Side-chain edits in an antibody Fv directed at methylated-DNA--protein-cysteine methyltransferase

The target was methylated-DNA--protein-cysteine methyltransferase, with the sequence: MAKELGYTMMDSPIGPLLLASTEEGLCYIQFANEQDGLAPLVRWCKKTFVGITPTRNDAINEPAKIQLEEYFAGKRKTFDVPTVLYGTPFQKSVWNELSNIPYGETRSYKDIALAIGAAKAVRAIGGANNRNPIPVIIPCHRVIGSNGALVGYGGGLSIKEYLLSLEEGPLFAHASS

The starting Fv, numbered sequentially along each chain, was: VH: QVQLQESGPGLVAPSQSLSITCTVSGFSKTKSNDNWVRQPPGKGLEWLGMIFRYGTKHYNSALKSRLSISKDNSKSQVFLKMNSLHTDDTARYYCAREQKGGKQYWGQGTTLTVSS VL: DIVLTQSPASLSASVGETVTITCRASGNIFSYLAWYQQKQGKSPQLLVYSASNLADGVPSRFSGSGSGTQYSLKINSLQPEDFGSYYCQHYGFDLRTFGGGTKLEIK

The predicted pose of the binder on its target:
Amino acid sequence: MAKELGYTMMDSPIGPLLLASTEEGLCYIQFANEQDGLAPLVRWCKKTFVGITPTRNDAINEPAKIQLEEYFAGKRKTFDVPTVLYGTPFQKSVWNELSNIPYGETRSYKDIALAIGAAKAVRAIGGANNRNPIPVIIPCHRVIGSNGALVGYGGGLSIKEYLLSLEEGPLFAHASS
Amino acid sequence: QVQLQESGPGLVAPSQSLSITCTVSGFSKTKSNDNWVRQPPGKGLEWLGMIFRYGTKHYNSALKSRLSISKDNSKSQVFLKMNSLHTDDTARYYCAREQKGGKQYWGQGTTLTVSS
Amino acid sequence: DIVLTQSPASLSASVGETVTITCRASGNIFSYLAWYQQKQGKSPQLLVYSASNLADGVPSRFSGSGSGTQYSLKINSLQPEDFGSYYCQHYGFDLRTFGGGTKLEIK
Repeated sequence: MAKELGYTMMDSPIGPLLLASTEEGLCYIQFANEQDGLAPLVRWCKKTFVGITPTRNDAINEPAKIQLEEYFAGKRKTFDVPTVLYGTPFQKSVWNELSNIPYGETRSYKDIALAIGAAKAVRAIGGANNRNPIPVIIPCHRVIGSNGALVGYGGGLSIKEYLLSLEEGPLFAHASS
Repeated sequence: QVQLQESGPGLVAPSQSLSITCTVSGFSKTKSNDNWVRQPPGKGLEWLGMIFRYGTKHYNSALKSRLSISKDNSKSQVFLKMNSLHTDDTARYYCAREQKGGKQYWGQGTTLTVSS
Repeated sequence: DIVLTQSPASLSASVGETVTITCRASGNIFSYLAWYQQKQGKSPQLLVYSASNLADGVPSRFSGSGSGTQYSLKINSLQPEDFGSYYCQHYGFDLRTFGGGTKLEIK
């Protein structure tokens, strides 16, 4: 039972994205061009799998790429591509709870902590949120401070602000088809 | 009706600093992105920087080391600071507000002359 | 950074003519493109956003089109009030960039 990990590149309004999937589903998204993204992907694979080297595979990632393009165009609000999460049990509990936050809504870090039964772990929620391996699709951008502040984001606060703005209705409207 | 008005010093010597205030009035109750744009005499528009609706800030990469933008929501004011002025910083300086639904508002602009 | 190349730099036309101004981006801007009109001595005014959406109050003789790296503003049946300068602008997730402008003059 050999696992293969295929990656692809896509362009987007927030810059190039690297997507990676196994036959079980999408497991990795990175805000990077191919030149800057490959070494981190290889390192992530070494930590996550035994004996897997990522190879280019556009076809395995095509469903996720299409849905992300639709999302950035403002035409898609939910994702239905299969995903697989690799992480600690705590991280996965956080990331699974993030997936319950509807498009255009936000939650506080405290809300997430309460929802997973870890009310005293608010700082650890922030850490797990920032280490989300599948950003955009797993909506870590929808978690903000209790006072509405943007606290942190693995891809930088500019991307977080863009994603929130897209979902709330952009001030400058996104292009429609 | 939303209105923007810039106020600044008019004339400044080289190597000094510029401070311009954009005051917003009218029915401006929604979140906004606020921009600074300048136009040298007889030339095109040059974007200087912005502060986004959630408070993130971005600047023209060529001018970034000399620029600072800030905002005071309680006074409905947006501020531009620019250090180390040169004579080629002489321009009309505009503030511009972007709001939901493609709505934009521009001030009339204020002229800065940088001269010894 | 995205560079916008606007052409022509200047254009002469008569009232009633149709004119087209183009804006080419150095990379895909995903239709995050606006068009502005600036009459002499006045502030810029938004005409088009999202490549093809007319701003409130803009006459239907204006239209924007394009995608990817190529965009156009078309003005049908020019009116006297349409003469002035026109700018395209890319509005990215983290910055804004203006084209060099097109001066539209009466022939």

All structures and binding outcomes were predicted from modelled interfaces, and none was measured.

The first round introduced VL F30K/Y91F into the starting design, which served as the initial reference. VL F30, in CDR-L1, had rested on target D11, S12 and P13, while VL Y91, in CDR-L3, had touched target F172 and hydrogen-bonded to the A173 backbone. Benchmarked against the reference, the variant ranked far lower for predicted binding. It could not be placed reliably on the target, so the loss of the ring at VL 30, the hydroxyl at VL 91 or both may have been responsible.

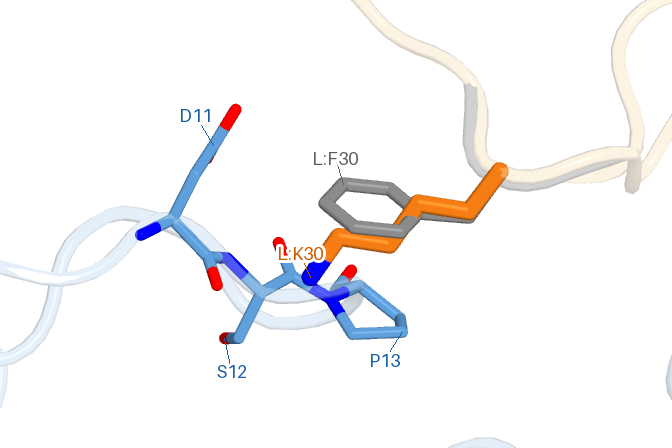
VL F30K, overlaid on the earlier pose, with the old side chain in gray, the new one in orange and target D11, S12 and P13 in blue. Here and below, any dashes link polar atoms that lie close in one sampled model; a bond that most other predictions lack is treated as absent in the text.

Round 2 combined VH S32F with VL F30R. The CDR-H1 serine had only grazed target L171, whereas the phenylalanine had covered target D11 to P13. The pair was predicted to weaken affinity greatly. No dependable pose emerged; a flexible, charged side chain may be a poor substitute for a ring lying against proline, although the added bulk in VH could also have interfered.

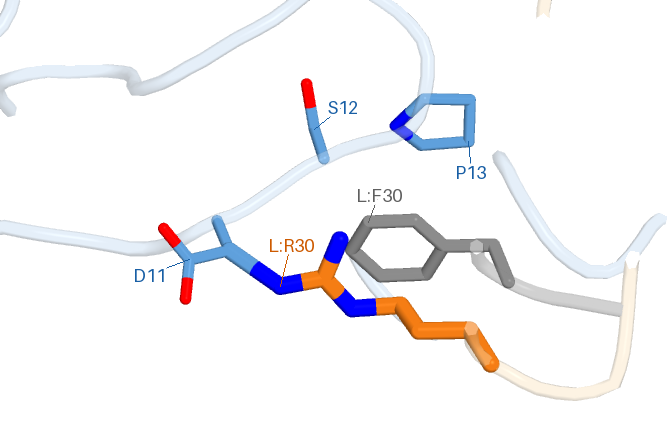
VL F30R beside target D11, S12 and P13.

Round 3 paired VH R53I with VL F30G, again changing the ring over target P13. VH R53, in CDR-H2, had formed a salt bridge with target E168, touched S165 and L171, and made hydrogen bonds to E161 and the G169 backbone. With the reference as the baseline, the edits sharply lowered computed affinity. The binding mode was left uncertain, and the lost polar network could not be separated from the lost ring as a cause.

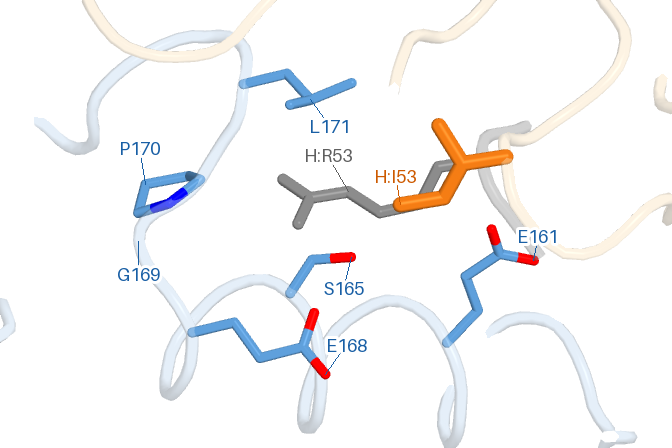
VH R53I, overlaid on the earlier pose, near target E161, S165, E168, G169 and L171.

Round 4 tested VH N33R with VL F93I. The asparagine had touched target L171, and the CDR-L3 phenylalanine had nestled among target I14, S158, I159 and Y162. The prediction was that binding deteriorated severely. No convincing complex was obtained. Isoleucine may have filled this largely hydrophobic patch less well, or arginine may have been unwelcome beside target L171.

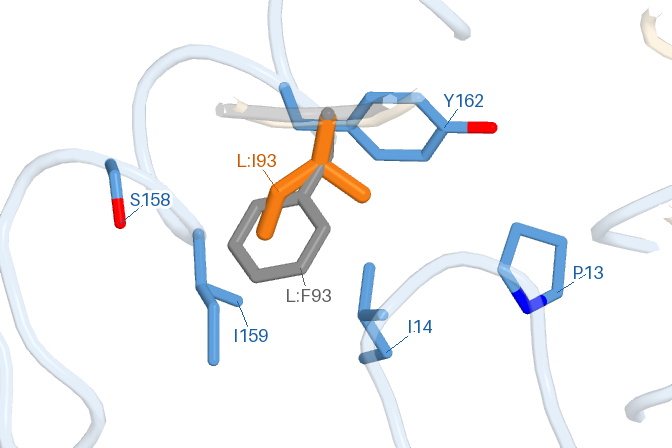
VL F93I among target I14, S158, I159 and Y162.

Round 5 made the single edit VL G92K, at a CDR-L3 position with no persistent target contact. The variant ranked above the reference for predicted binding and replaced it. The lysine lay against target P13, although VH H58 lost its hydrogen bond to target S158. The aliphatic part of the lysine probably added useful coverage of the proline.

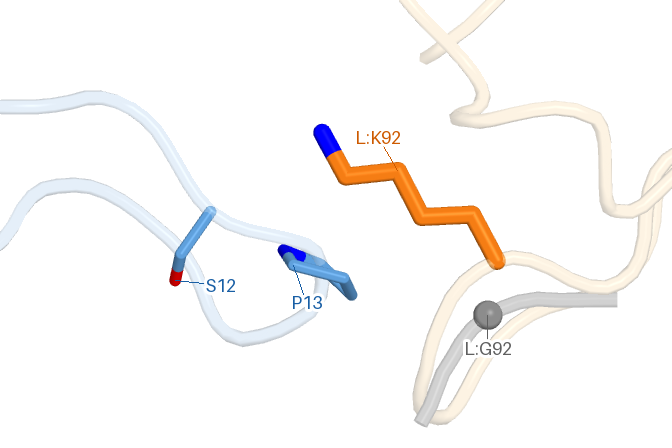
VL G92K beside target S12 and P13.

Round 6 examined VH Y54L in CDR-H2. The tyrosine had contacted target L150, E161, L164 and E168, hydrogen-bonding to E168 and, through its backbone, to E161. The edit left predicted affinity about as it was and was not retained. Leucine kept the contacts with L150 and E161, including the backbone bond, while VH R53 lost its links to target S165 and G169. The tyrosine's ring and hydroxyl therefore appeared to offer little net advantage over leucine.

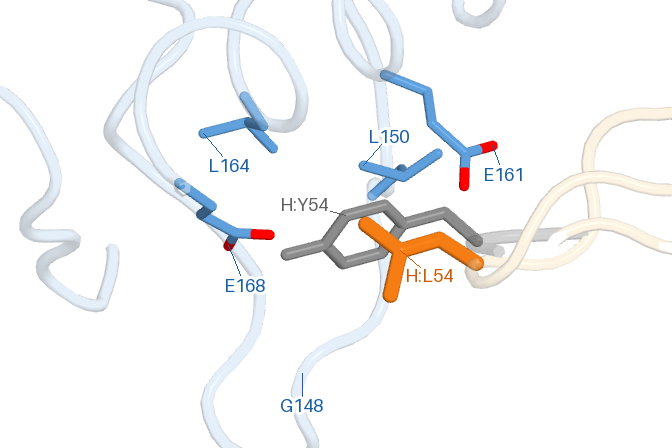
VH Y54L with target L150, E161, L164 and E168.

In round 7, VL Y91L replaced a ring that lay against target F172. Relative to the reference, this lowered modelled affinity substantially. No reliable pose was found, but the edit stood alone, suggesting that leucine could not reproduce the tyrosine's fit against F172.

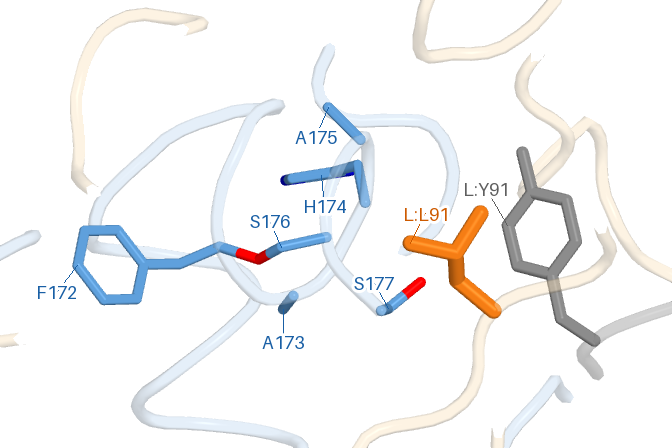
VL Y91L beside target F172 to S177.

Round 8 joined VH E98N, in CDR-H3, to VL Y32L, in CDR-L1. The glutamate had touched target F172; the tyrosine had contacted target P13 and H174 and hydrogen-bonded to Y162. Predicted binding deteriorated markedly. In a shifted pose, VH N98 touched target L171 and F172 and bonded to the L171 backbone, but VL L32 retained only P13, and VH R53 lost its bonds to target E161 and S165. These losses may have outweighed the gains.

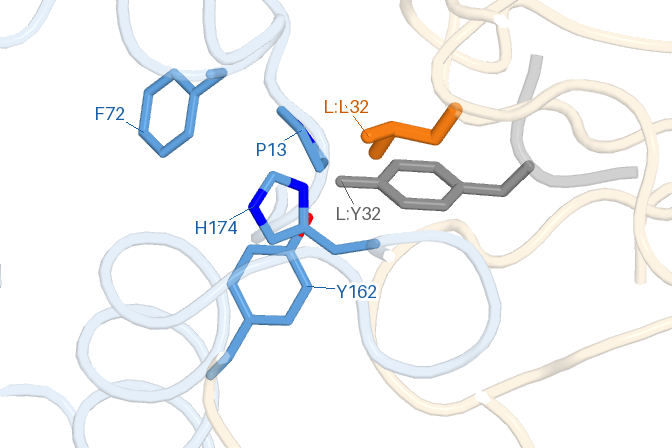
VL Y32L with target P13, Y162 and H174.

Round 9 altered two neighbours of target F172 through VH E98W and VL Y91M. Compared with the reference, the variant ranked far lower for computed binding. The pose shifted, leaving the tryptophan on target L171 and the methionine only brushing A173 and H174. Neither now held F172, a plausible cause, although VH R53 also lost contacts.

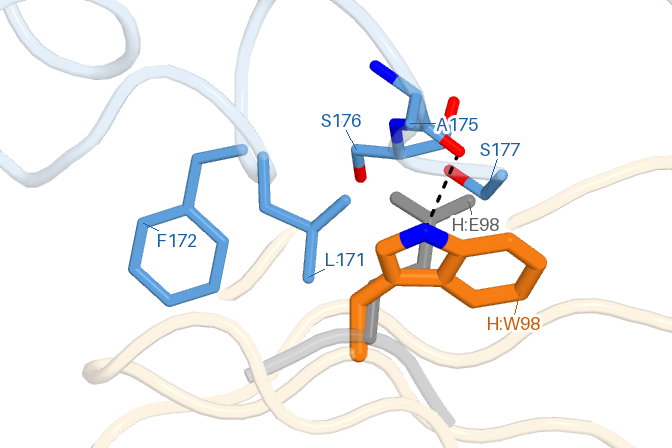
VH E98W near target L171 and F172, with the old binder overlaid on the new pose.

Round 10 combined VH N33I/R53Q/E98N with VL Y32L. In VH, N33 had touched target L171, R53 had engaged target E161, S165, E168, G169 and L171, and E98 had met target F172; VL Y32 had contacted target P13, Y162 and H174. The set was predicted to improve affinity and became the reference.

The pose shifted so that VH I33 and Q53 both met target F172, and VH N98 hydrogen-bonded to the backbone of target L171, F172, H174 and A175. VH Q53 kept the backbone bond to target E161, VH K100 gained a salt bridge to target E168, and VL L32 stayed on target P13. The edits of round 8 thus fared differently when VH N33I/R53Q accompanied them, perhaps because the segment around F172 could settle into another arrangement. No single edit could be credited.

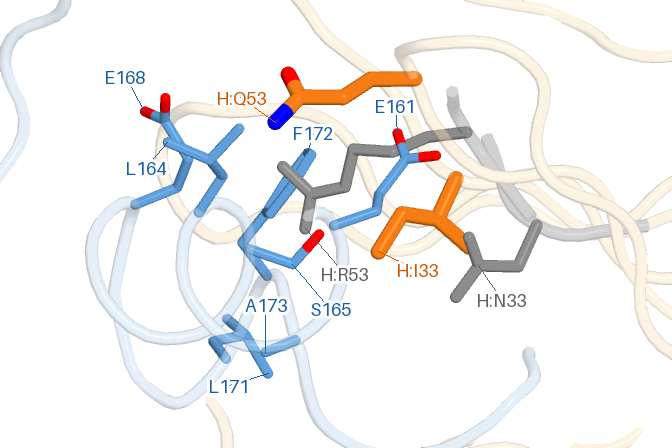
VH N33I/R53Q with target E161, S165, E168, L171 and F172.

Round 11 introduced VH Y54R/Q104N. The tyrosine by then touched target I144, L150, E161 and L164 but no longer E168, and the CDR-H3 glutamine skimmed target A175 to S177. With the reference as the baseline, the pair raised predicted affinity, and both edits were carried forward. After another shift in pose, VH R54 formed a salt bridge with target E168 while retaining L150, E161 and L164. VH N104 reached target F172, and VH I33 moved to target P170 and L171. Arginine plausibly suited this site by laying its stem along the leucines and presenting its charge to the glutamate.

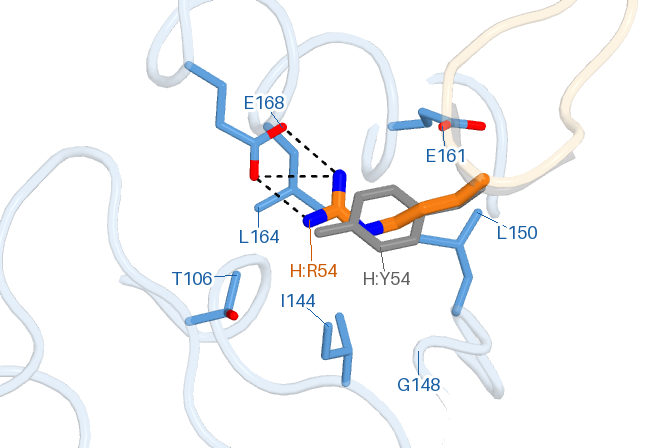
VH Y54R with target I144, L150, E161, L164 and E168.

Round 12 made the reversion VH R54Y, replacing the partner of target E168 while keeping VH N104. Modelled binding deteriorated, so the arginine stayed. Tyrosine touched target G148, L150, E161 and L164 but did not engage E168. This isolated a benefit of arginine, probably from its salt bridge, although the pose also shifted and VH K31 paired with E168 instead.

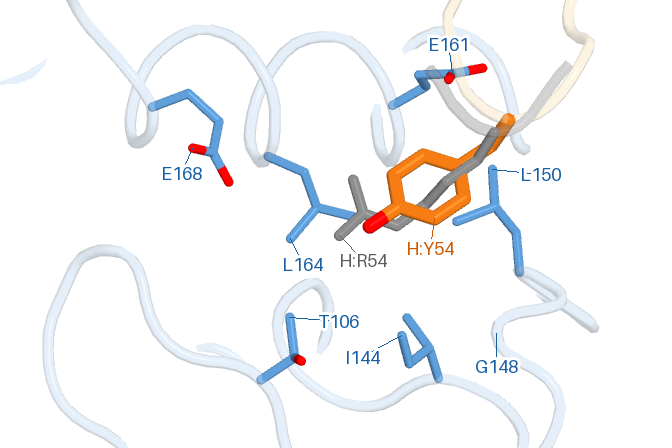
VH R54Y with target G148, L150, E161, L164 and E168.

In round 13, VH N98F enlarged a side chain adjoining target F172. Benchmarked against the reference, the variant ranked much lower for predicted binding. The new ring made only glancing contact with target L171 and F172, and both VH N104 and VL L46 lost their hold on F172. Its bulk probably disrupted the surroundings of the target's ring, as tryptophan may have done in round 9.

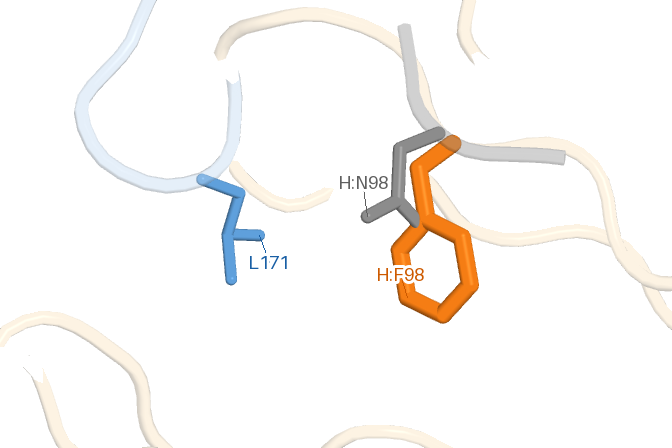
VH N98F near target L171, with the old binder overlaid on the new pose.

Round 14 combined VH H58T/K100N with VL Y49L/K92T. VH H58 had lightly touched target S158 and VH K100 had rested on target G169, while the framework residue VL Y49 met target F172 and VL K92 met target P13. Together the edits were predicted to weaken affinity greatly. The Fv adopted a different pose, in which VH T58 had no lasting contact and the other new residues made only marginal ones. Removing support from both F172 and P13 may have contributed, but the individual effects were unresolved.

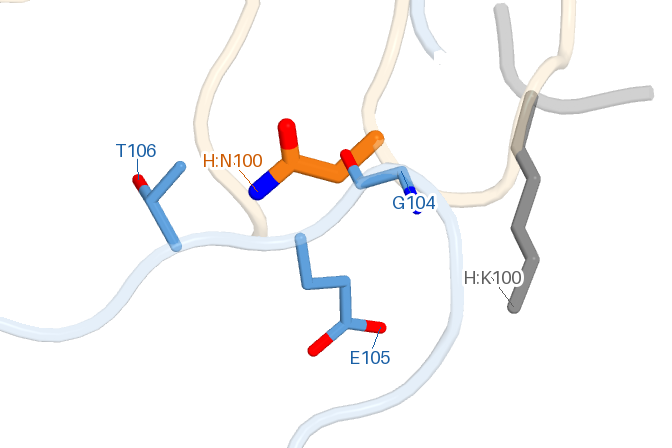
VH K100N near target G104, E105 and T106, with the old binder overlaid on the new pose.

Round 15 tested VH T56K alone. This CDR-H2 threonine had touched target S158 and E161, bonding to E161 through both its backbone and its side chain. Computed affinity fell far below that of the reference. The pose changed, leaving the lysine in faint contact with target S176 and S177. A complementary charge apparently could not replace the short-range hydrogen-bond geometry that threonine offered E161.

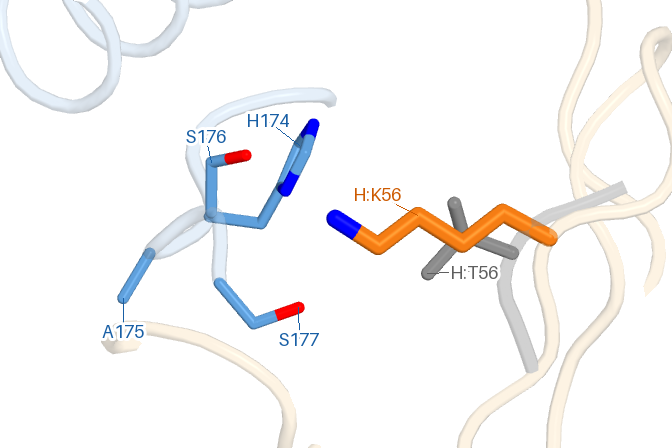
VH T56K near target H174 to S177, with the old binder overlaid on the new pose.

Round 16 applied VH I33H/T56K, changing the isoleucine on target P170 and L171 along with the threonine on target S158 and E161. Binding was again predicted to deteriorate severely. In a different pose, histidine bonded to the L171 backbone and touched F172, while lysine scarcely reached target S176 and S177. The histidine evidently did not compensate for the lysine, and its own effect remained unknown.

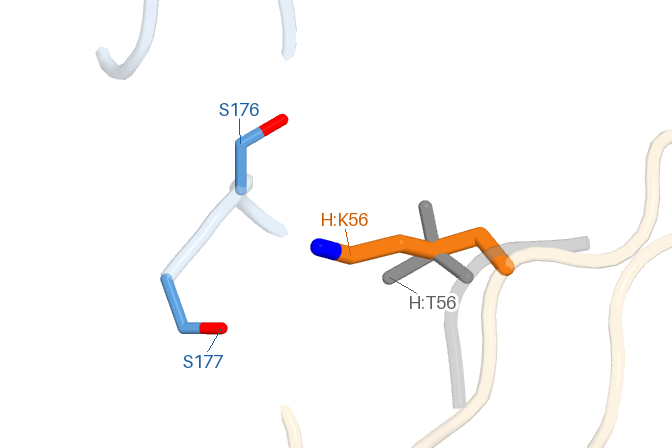
VH T56K near target S176 and S177, with the old binder overlaid on the new pose.

Round 17 combined VH Q99L/N104Y with VL F30Y/R96N. VH Q99 had grazed target G169, P170 and F172, and VL R96 target L171; VH N104 had lain against target F172, and VL F30 against target D11 to P13. The variant ranked far below the reference for predicted binding. Both tyrosines preserved the earlier contacts, and VL Y30 added hydrogen bonds to the backbone of target D11 and S12. VH L99 remained peripheral and VL N96 had no stable contact. These modest changes did not explain so large a decline.

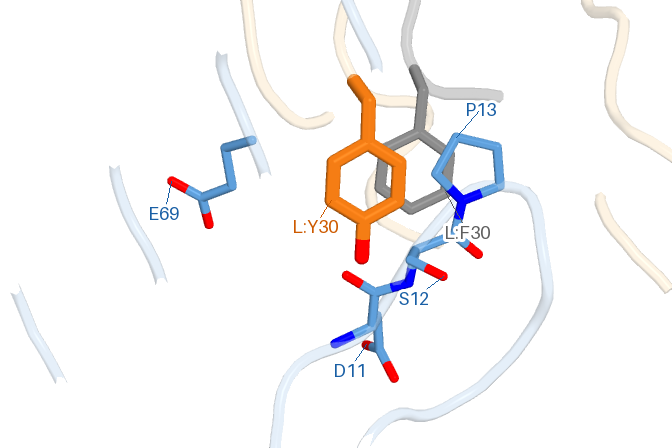
VL F30Y with target D11, S12, P13 and E69.

The best design was therefore that of round 11, carrying VH N33I/R53Q/Y54R/E98N/Q104N and VL Y32L/G92K. It ranked far above the starting design for predicted binding, and its interface was modelled with confidence.

Its sequence was: VH: QVQLQESGPGLVAPSQSLSITCTVSGFSKTKSIDNWVRQPPGKGLEWLGMIFQRGTKHYNSALKSRLSISKDNSKSQVFLKMNSLHTDDTARYYCARNQKGGKNYWGQGTTLTVSS VL: DIVLTQSPASLSASVGETVTITCRASGNIFSLLAWYQQKQGKSPQLLVYSASNLADGVPSRFSGSGSGTQYSLKINSLQPEDFGSYYCQHYKFDLRTFGGGTKLEIK

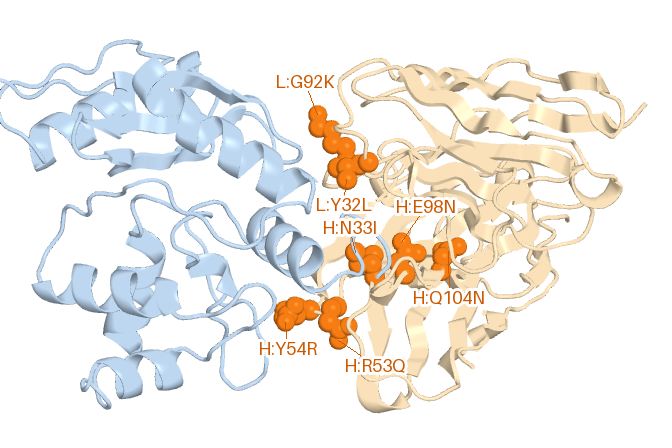
The final complex, with the target in pale blue, the binder in pale orange and side chains that differ from the start as orange spheres.

Overall, the predictions favored a binder that held three parts of the target together. Along the helix bearing target E161 and E168, they favored CDR-H2 backbone bonds to E161, threonine at VH 56, and arginine at VH 54 to span the nearby leucines and reach E168. Around target F172, they favored an enclosure of VL L46, Y49 and Y91, completed by compact polar residues at VH 98 and 104. The asparagines there were gained only in combination with other edits, as were VH I33, VH Q53 and VL L32. Around target P13 and I14, they favored lysine over glycine at VL 92, with phenylalanines retained at VL 30 and 93, although neither ring was tested alone. The clearest changes to avoid were lysine at VH 56, a bulky aromatic at VH 98 and leucine in place of VL Y91.